# Nanobody side chains against a Clostridium DUF3892 protein

The target was a DUF3892 domain-containing protein from Clostridium, possibly just one domain of it: MKNVYDYGIYAVRYDGNDKNNLIQSTKVCFIKDNNVSMPVEFSRDFLIADIEDGNKYYTMYKNNNKWERREIVSIEYIKGNPYVKIRLDGIEGDDLGELPNY

The starting binder was this nanobody, numbered sequentially rather than by an antibody scheme: QVQLVETGGGLVQTGGSLRLSCKASGRIFLINVIGWFRQAPGKERDFVAKITWSDGSTTYADSVKGRFTISRDNASNMVYLLMNNLKPEDTAVYYCAARPFLEEDQYYEKDYDYWGQGTQVTVSS

The site on the target combined strand residues (Tyr7, Phe30, Ile31, Val40, Phe42), helical residues (Phe46, Asp50) and loop residues (Lys2, Asn3, Tyr5, Lys32, Asn35 to Met38, Asn55). Nothing was measured in a lab: every structure was computed, and every effect was judged from those predictions.

Each variant was built on the best design so far, called the reference, and compared with it. The first reference was the starting nanobody, which could not be placed reliably on the target.

## The three CDR loops

The first variant changed Asn32 to Phe in CDR1, and Pro100 to Leu and Tyr112 to Gly in CDR3. It was predicted to weaken binding. Neither design had a dependable placement, so contacts offered no explanation, and no single substitution could be blamed.

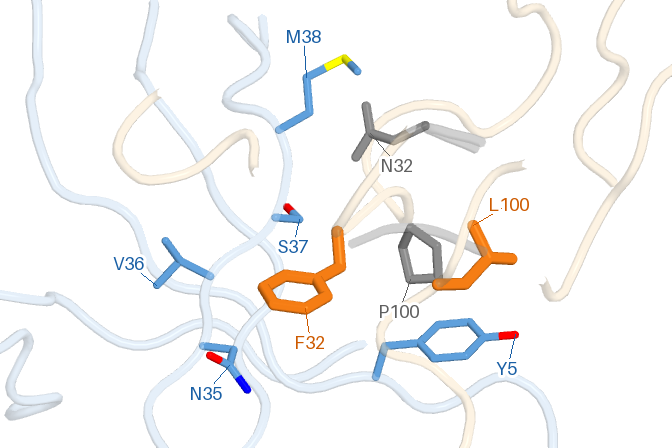
Binder Pro100 to Leu and Asn32 to Phe near target Tyr5 and Asn35 to Met38, with old side chains gray, new ones orange and target residues blue. Here and below, any dashes link polar atoms that lie close in one sampled model; the discussion ignores those that don't recur across predictions.

Pro100 to Ile, made alone, was also predicted to weaken binding. The placement remained uncertain. Proline restricts the backbone in a way isoleucine cannot, so CDR3 may have lost a useful constraint.

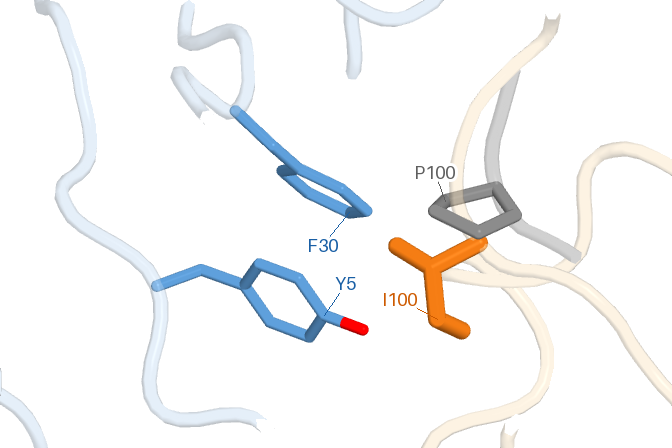
Binder Pro100 to Ile, with target Tyr5 and Phe30.

Phe29 to Ile and Asn32 to Gln in CDR1, together with Ser54 to Asn in CDR2, gave weaker predicted binding. The variant traded an aromatic ring for a smaller branched group and enlarged two polar side chains, but without a settled complex these effects could not be separated.

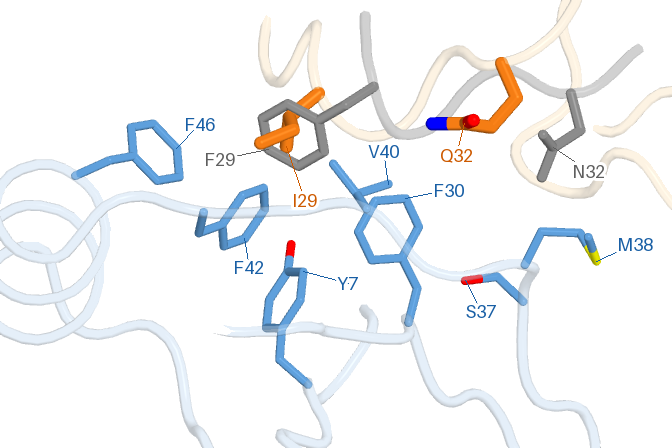
Binder Phe29 to Ile and Asn32 to Gln, with target residues including Phe30, Met38, Phe42 and Phe46.

Combining Phe29 to Val with two CDR3 substitutions, Glu104 to Trp and Tyr114 to Leu, was predicted to weaken binding. Two aromatic side chains were removed and another replaced an acid. Again there were no trustworthy contacts to show which mattered.

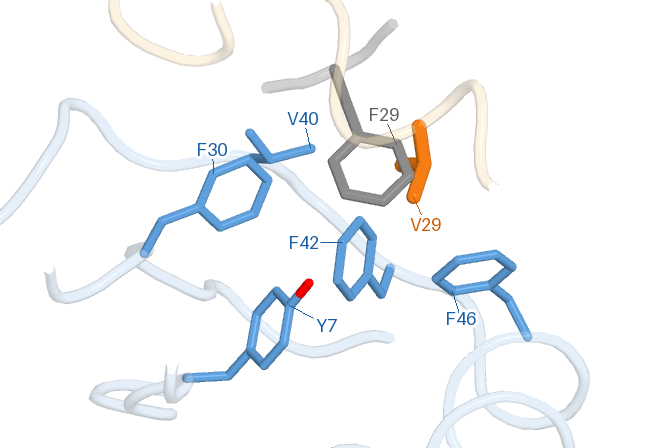
Binder Phe29 to Val, with target Tyr7, Phe30, Val40, Phe42 and Phe46.

Leu102 to Tyr, in CDR3, left predicted binding about the same. The larger, more polar side chain did not resolve how the nanobody sat, and the starting design remained the reference.

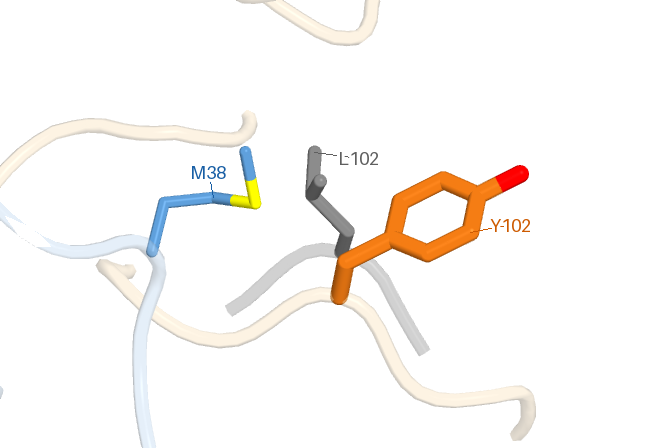
Binder Leu102 to Tyr, with target Met38.

## The base of CDR3 and the surface near Met38

Arg99 to Thr, at the start of CDR3, was predicted to strengthen binding greatly. The nanobody now took up a defined position, although Thr99 itself made no consistent contact with the target. The benefit was therefore probably indirect: the long, charged arginine may have obstructed the approach or favored an unsuitable loop shape. This variant became the reference.

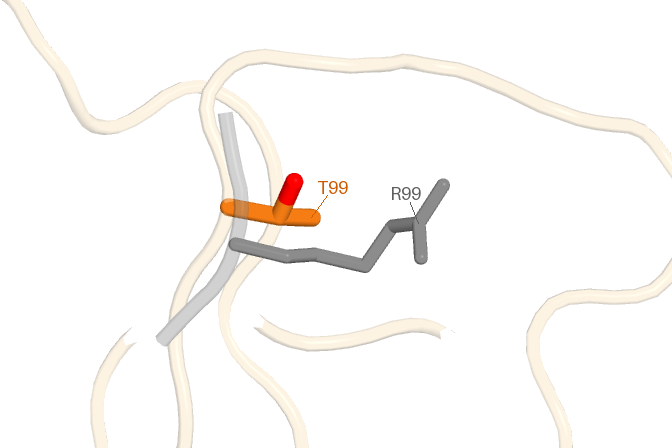
Binder Arg99 to Thr, with no target residue near enough to be drawn.

Tyr114 to Met made little difference to predicted binding. The tyrosine had rested against target Asn3 and Tyr5 and hydrogen-bonded to the latter, whereas methionine only grazed Tyr5. Those interactions looked substantial, yet they appeared dispensable. The reference kept its tyrosine.

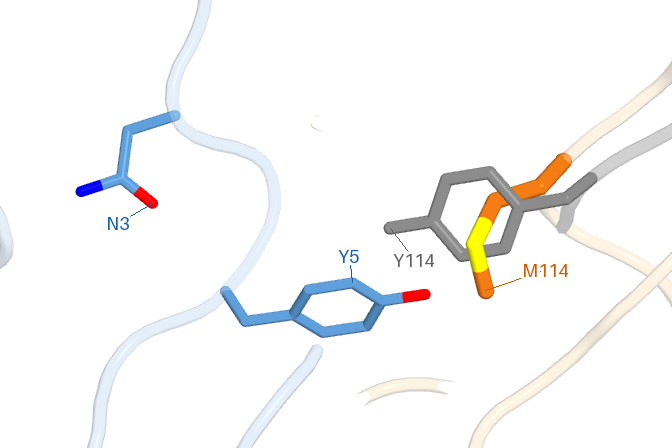
Binder Tyr114 to Met, with target Asn3 and Tyr5.

With Asn32 to Asp, predicted binding was essentially unchanged. Both side chains only brushed target Met38. They have nearly the same shape, and the added negative charge seemed to matter little at this margin of the interface. The substitution was not adopted at this point.

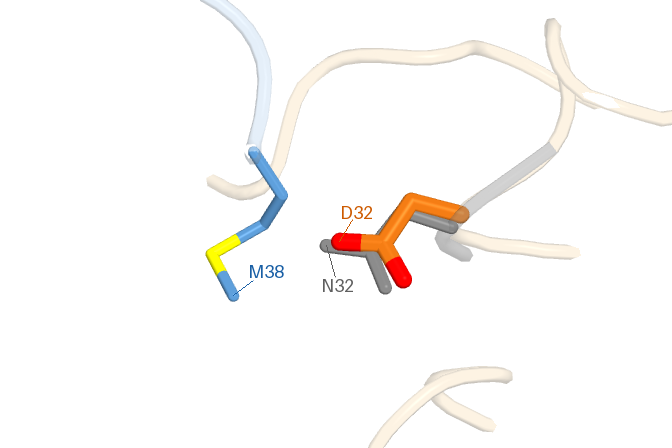
Binder Asn32 to Asp, with target Met38.

Asn32 to Phe, this time alone, was predicted to weaken binding sharply. The ring lay against target Met38 where asparagine had hardly reached it, and binder Pro100 gained contact with target Phe30, but binder Tyr114 lost its contact with target Asn3. The bulk may have shifted the nanobody out of a better fit. A new hydrophobic contact can cost more than it brings.

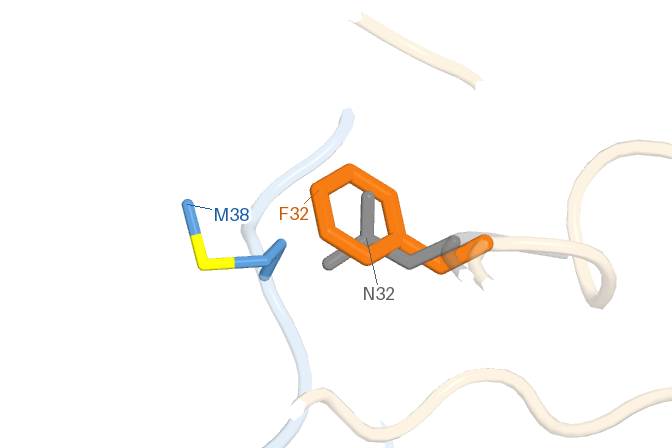
Binder Asn32 to Phe, with target Met38.

## CDR3 and its neighbors around Tyr5 and Asn35

Changing Pro100 to Met was predicted to weaken binding greatly. Proline had sat against the ring of target Tyr5, while with methionine the complex was no longer well defined. Isoleucine had also fared poorly here, suggesting that the position needed proline's compact shape and backbone restraint more than hydrophobicity alone.

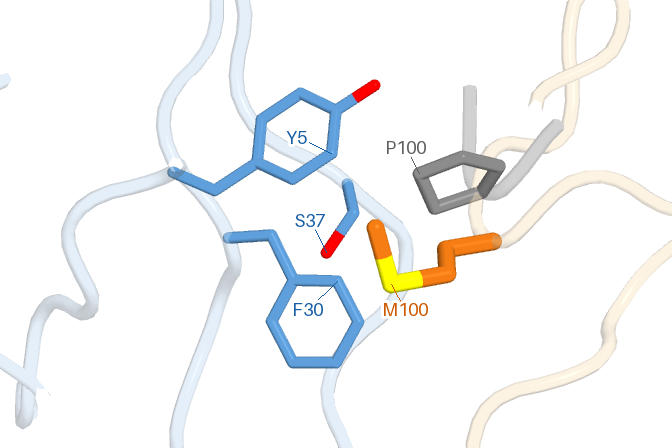
Binder Pro100 to Met, with target Tyr5, Phe30 and Ser37.

Phe101 to Glu caused a large drop in predicted binding. The phenylalanine had nestled among target Tyr5, Lys32, Asn35, Val36 and Ser37, and the glutamate variant had no reliable placement. Even with a lysine nearby, a carboxylate apparently could not replace a broad ring that covered this surface and was easy to shield from water.

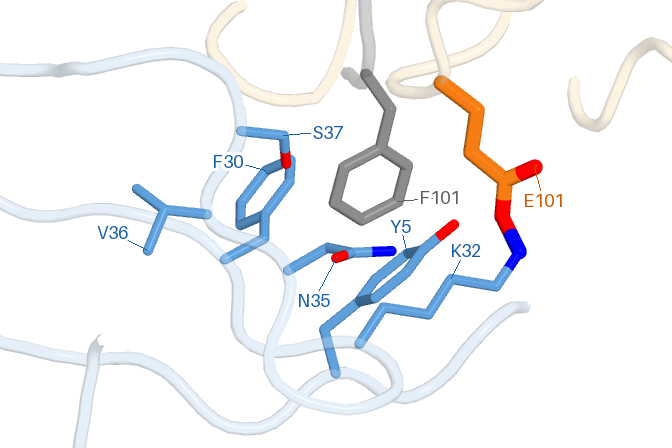
Binder Phe101 to Glu, with target Tyr5, Phe30, Lys32 and Asn35 to Ser37.

The next variant carried Arg27 to Leu in CDR1, with Phe101 to Ser and Glu103 to Met in CDR3, and was predicted to weaken binding severely. In the reference, Arg27 had formed a hydrogen bond to target Tyr7 and a salt bridge to Asp50, Phe101 had supplied its broad ring contact, and Glu103 had hydrogen-bonded to target Asn35. None of the replacements could reproduce that chemistry, and the placement became uncertain. The loss could not be assigned to any one of them.

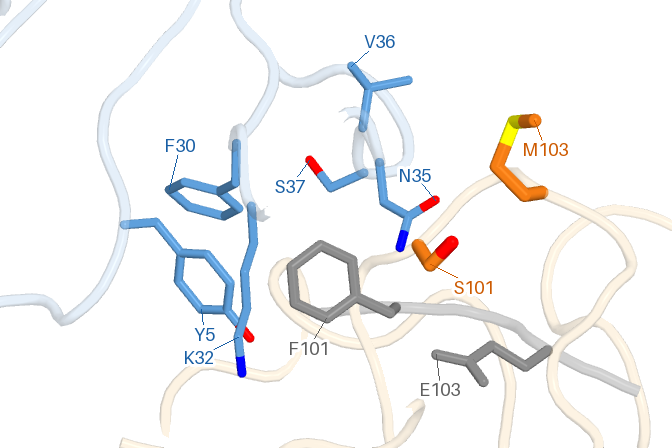
Binder Phe101 to Ser and Glu103 to Met, with target residues including Tyr5, Lys32 and Asn35.

Tyr107 to Arg, further along CDR3, was predicted to strengthen binding. Neither residue touched the target consistently, so the contacts did not explain the gain. An effect on loop shape or overall charge was possible. Arg107 joined Thr99 in the new reference.

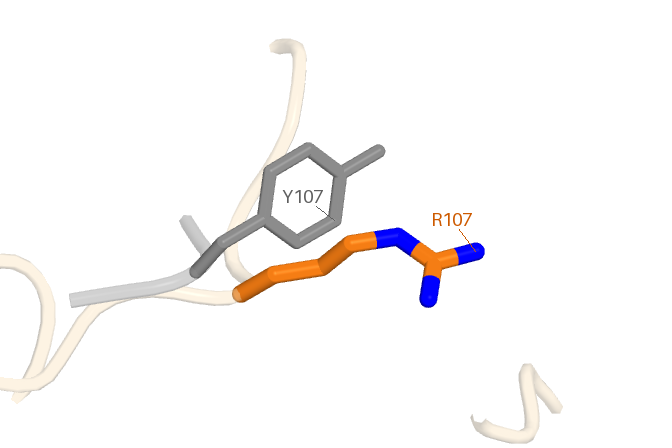
Binder Tyr107 to Arg, with no target residue within drawing range.

Replacing Phe101 with Gly left predicted binding far weaker. Glycine offered nothing to lay against target Tyr5 and the stretch from Lys32 to Ser37, and the nanobody lost its defined position. It may also have loosened the loop. Since an uncharged replacement fared badly too, the shared problem with glutamate was most likely the missing ring.

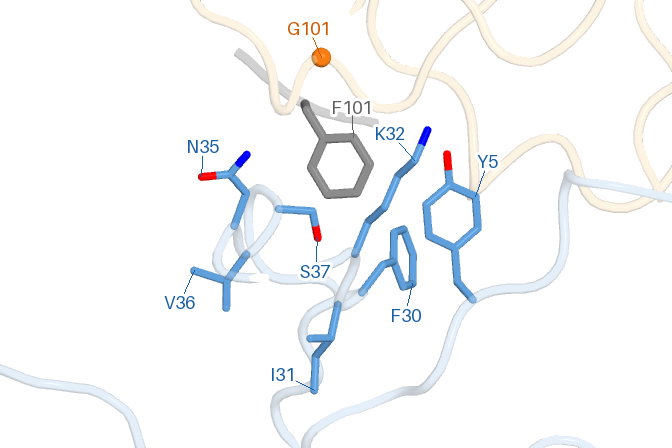
Binder Phe101 to Gly, with target Tyr5, Phe30 to Lys32 and Asn35 to Ser37.

Together, Asn32 to Asp, Ser54 to His and Glu103 to Arg were predicted to strengthen binding. Asp32 skimmed target Met38, much as asparagine had. In CDR2, His54 settled against Met38, where serine had made no lasting contact. Arg103 gave up glutamate's hydrogen bond to target Asn35 and only grazed that residue.

The histidine ring was a plausible contributor, since methionine associates well with aromatic faces, and Asp32 alone had earlier been neutral. However, neither His54 nor Arg103 was tested separately, so the credit belonged to the set. All three were carried into the reference.

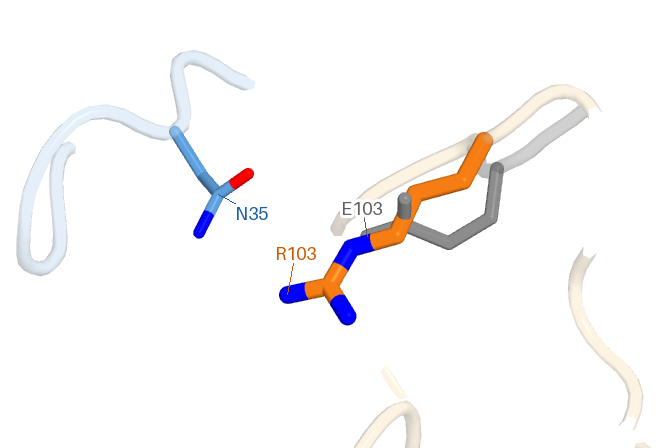
Binder Glu103 to Arg, with target Asn35.

## The surfaces at Asp50 and the target's N-terminus

Arg27 to Leu, now on its own, was predicted to weaken binding greatly. Arginine's guanidinium group can both donate hydrogen bonds and pair with an acid, which suited target Tyr7 and Asp50. Leucine can do neither, and the complex became poorly defined. This pointed to Arg27 as a polar anchor.

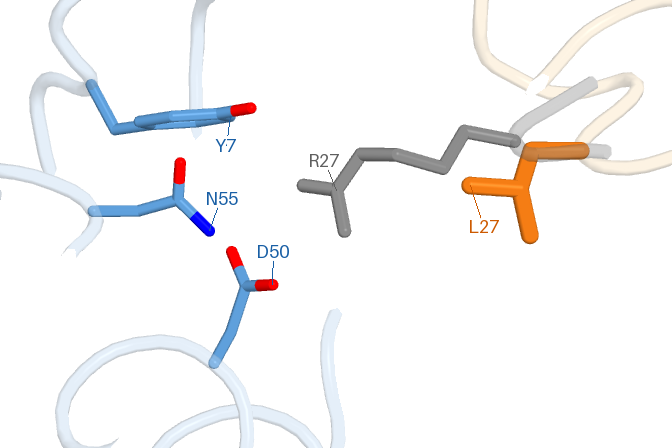
Binder Arg27 to Leu, with target Tyr7, Asp50 and Asn55.

For Asp113 to Thr, in CDR3, the prediction was much weaker binding. Aspartate had lain against target Asn3, with a backbone hydrogen bond to it, while also hydrogen-bonding to Tyr5 and forming a salt bridge with Lys32. Threonine kept only the bond to Tyr5.

The changes spread further: binder Gln1 lost its contact with target Lys2 and its hydrogen bond to the Asn3 backbone, and binder His54 came away from Met38. The acid thus seemed to help position the whole nanobody.

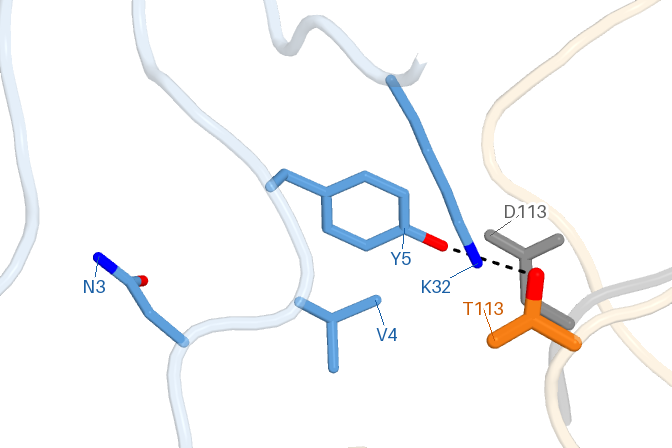
Binder Asp113 to Thr, with target Asn3, Val4, Tyr5 and Lys32.

A variant with Arg27 to Lys, Asp113 to Ile and Tyr114 to Arg was predicted to weaken binding markedly. It had no dependable placement, leaving no evidence of the former links to target Tyr7, Asp50, Asn3, Tyr5 or Lys32. Isoleucine could not form aspartate's salt bridge, which might have been enough to explain the loss. Whether lysine could stand in for Arg27 therefore remained open.

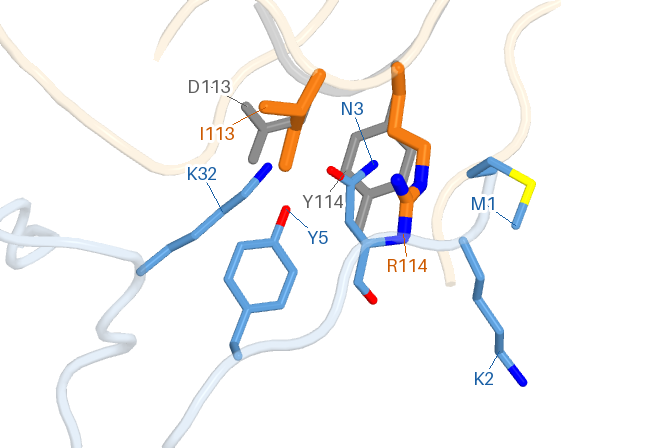
Binder Asp113 to Ile and Tyr114 to Arg, overlaid on the reference's pose, with target Met1, Lys2, Asn3, Tyr5 and Lys32.

Tyr114 to Phe had no appreciable effect on predicted binding. The ring still leaned on target Asn3 and Tyr5, but the hydrogen bond to Tyr5 went with the hydroxyl, and binder Gln1 lost contact with target Lys2. As with methionine, that hydrogen bond seemed to contribute little. The reference was retained.

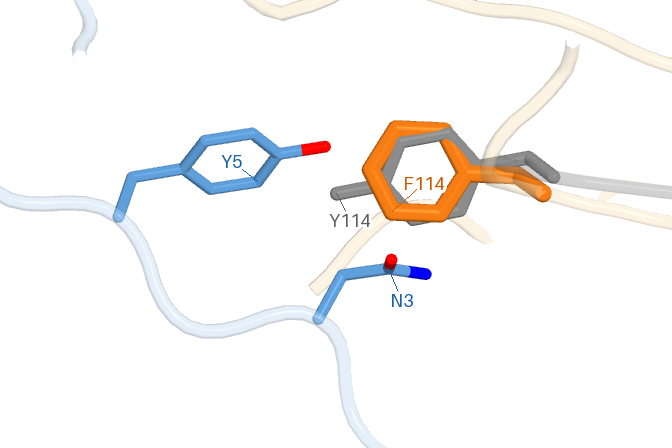
Binder Tyr114 to Phe, with target Asn3 and Tyr5.

## The whole interface

The best design carried Asn32 to Asp, Ser54 to His, Arg99 to Thr, Glu103 to Arg and Tyr107 to Arg: QVQLVETGGGLVQTGGSLRLSCKASGRIFLIDVIGWFRQAPGKERDFVAKITWHDGSTTYADSVKGRFTISRDNASNMVYLLMNNLKPEDTAVYYCAATPFLREDQRYEKDYDYWGQGTQVTVSS

It was predicted to bind far more strongly than the starting nanobody, although its modelled interface was only moderately certain.

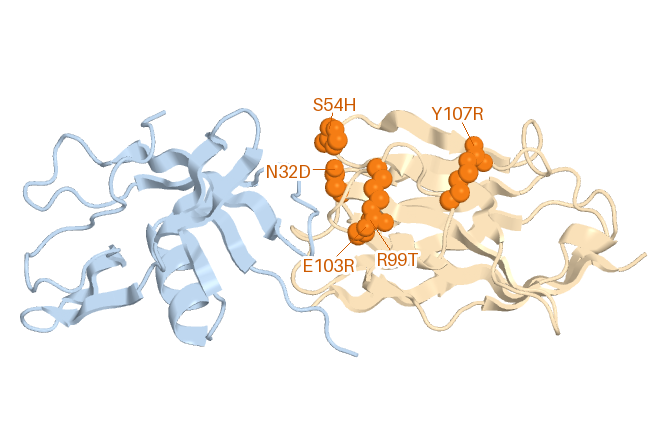
The final complex, with the target pale blue, the binder pale orange and side chains that differ from the start as orange spheres.

The predictions favored a binder that surrounded target Tyr5 and held a charge pair on either side. This called for proline at binder position 100, a broad aromatic ring at 101, aspartate at 113 facing target Lys32, and arginine at 27 facing target Asp50 and Tyr7.

Hydrophobic CDR1 residues completed the modelled surface, with binder Phe29 against target Phe30, Phe42 and Phe46, and binder Leu30 against target Tyr5 and Phe30. Neither was tested alone. Away from direct contact, the predictions preferred threonine to arginine at binder position 99, and arginine to tyrosine at 107. His54 and Arg103 were supported only as part of a combination, while position 114 accepted tyrosine, phenylalanine or methionine.

The changes to avoid, by these predictions, were a bulky ring at binder position 32, where small polar side chains sufficed, the replacement of Pro100, the removal of the Phe101 ring, and the loss of charge at Arg27 or Asp113.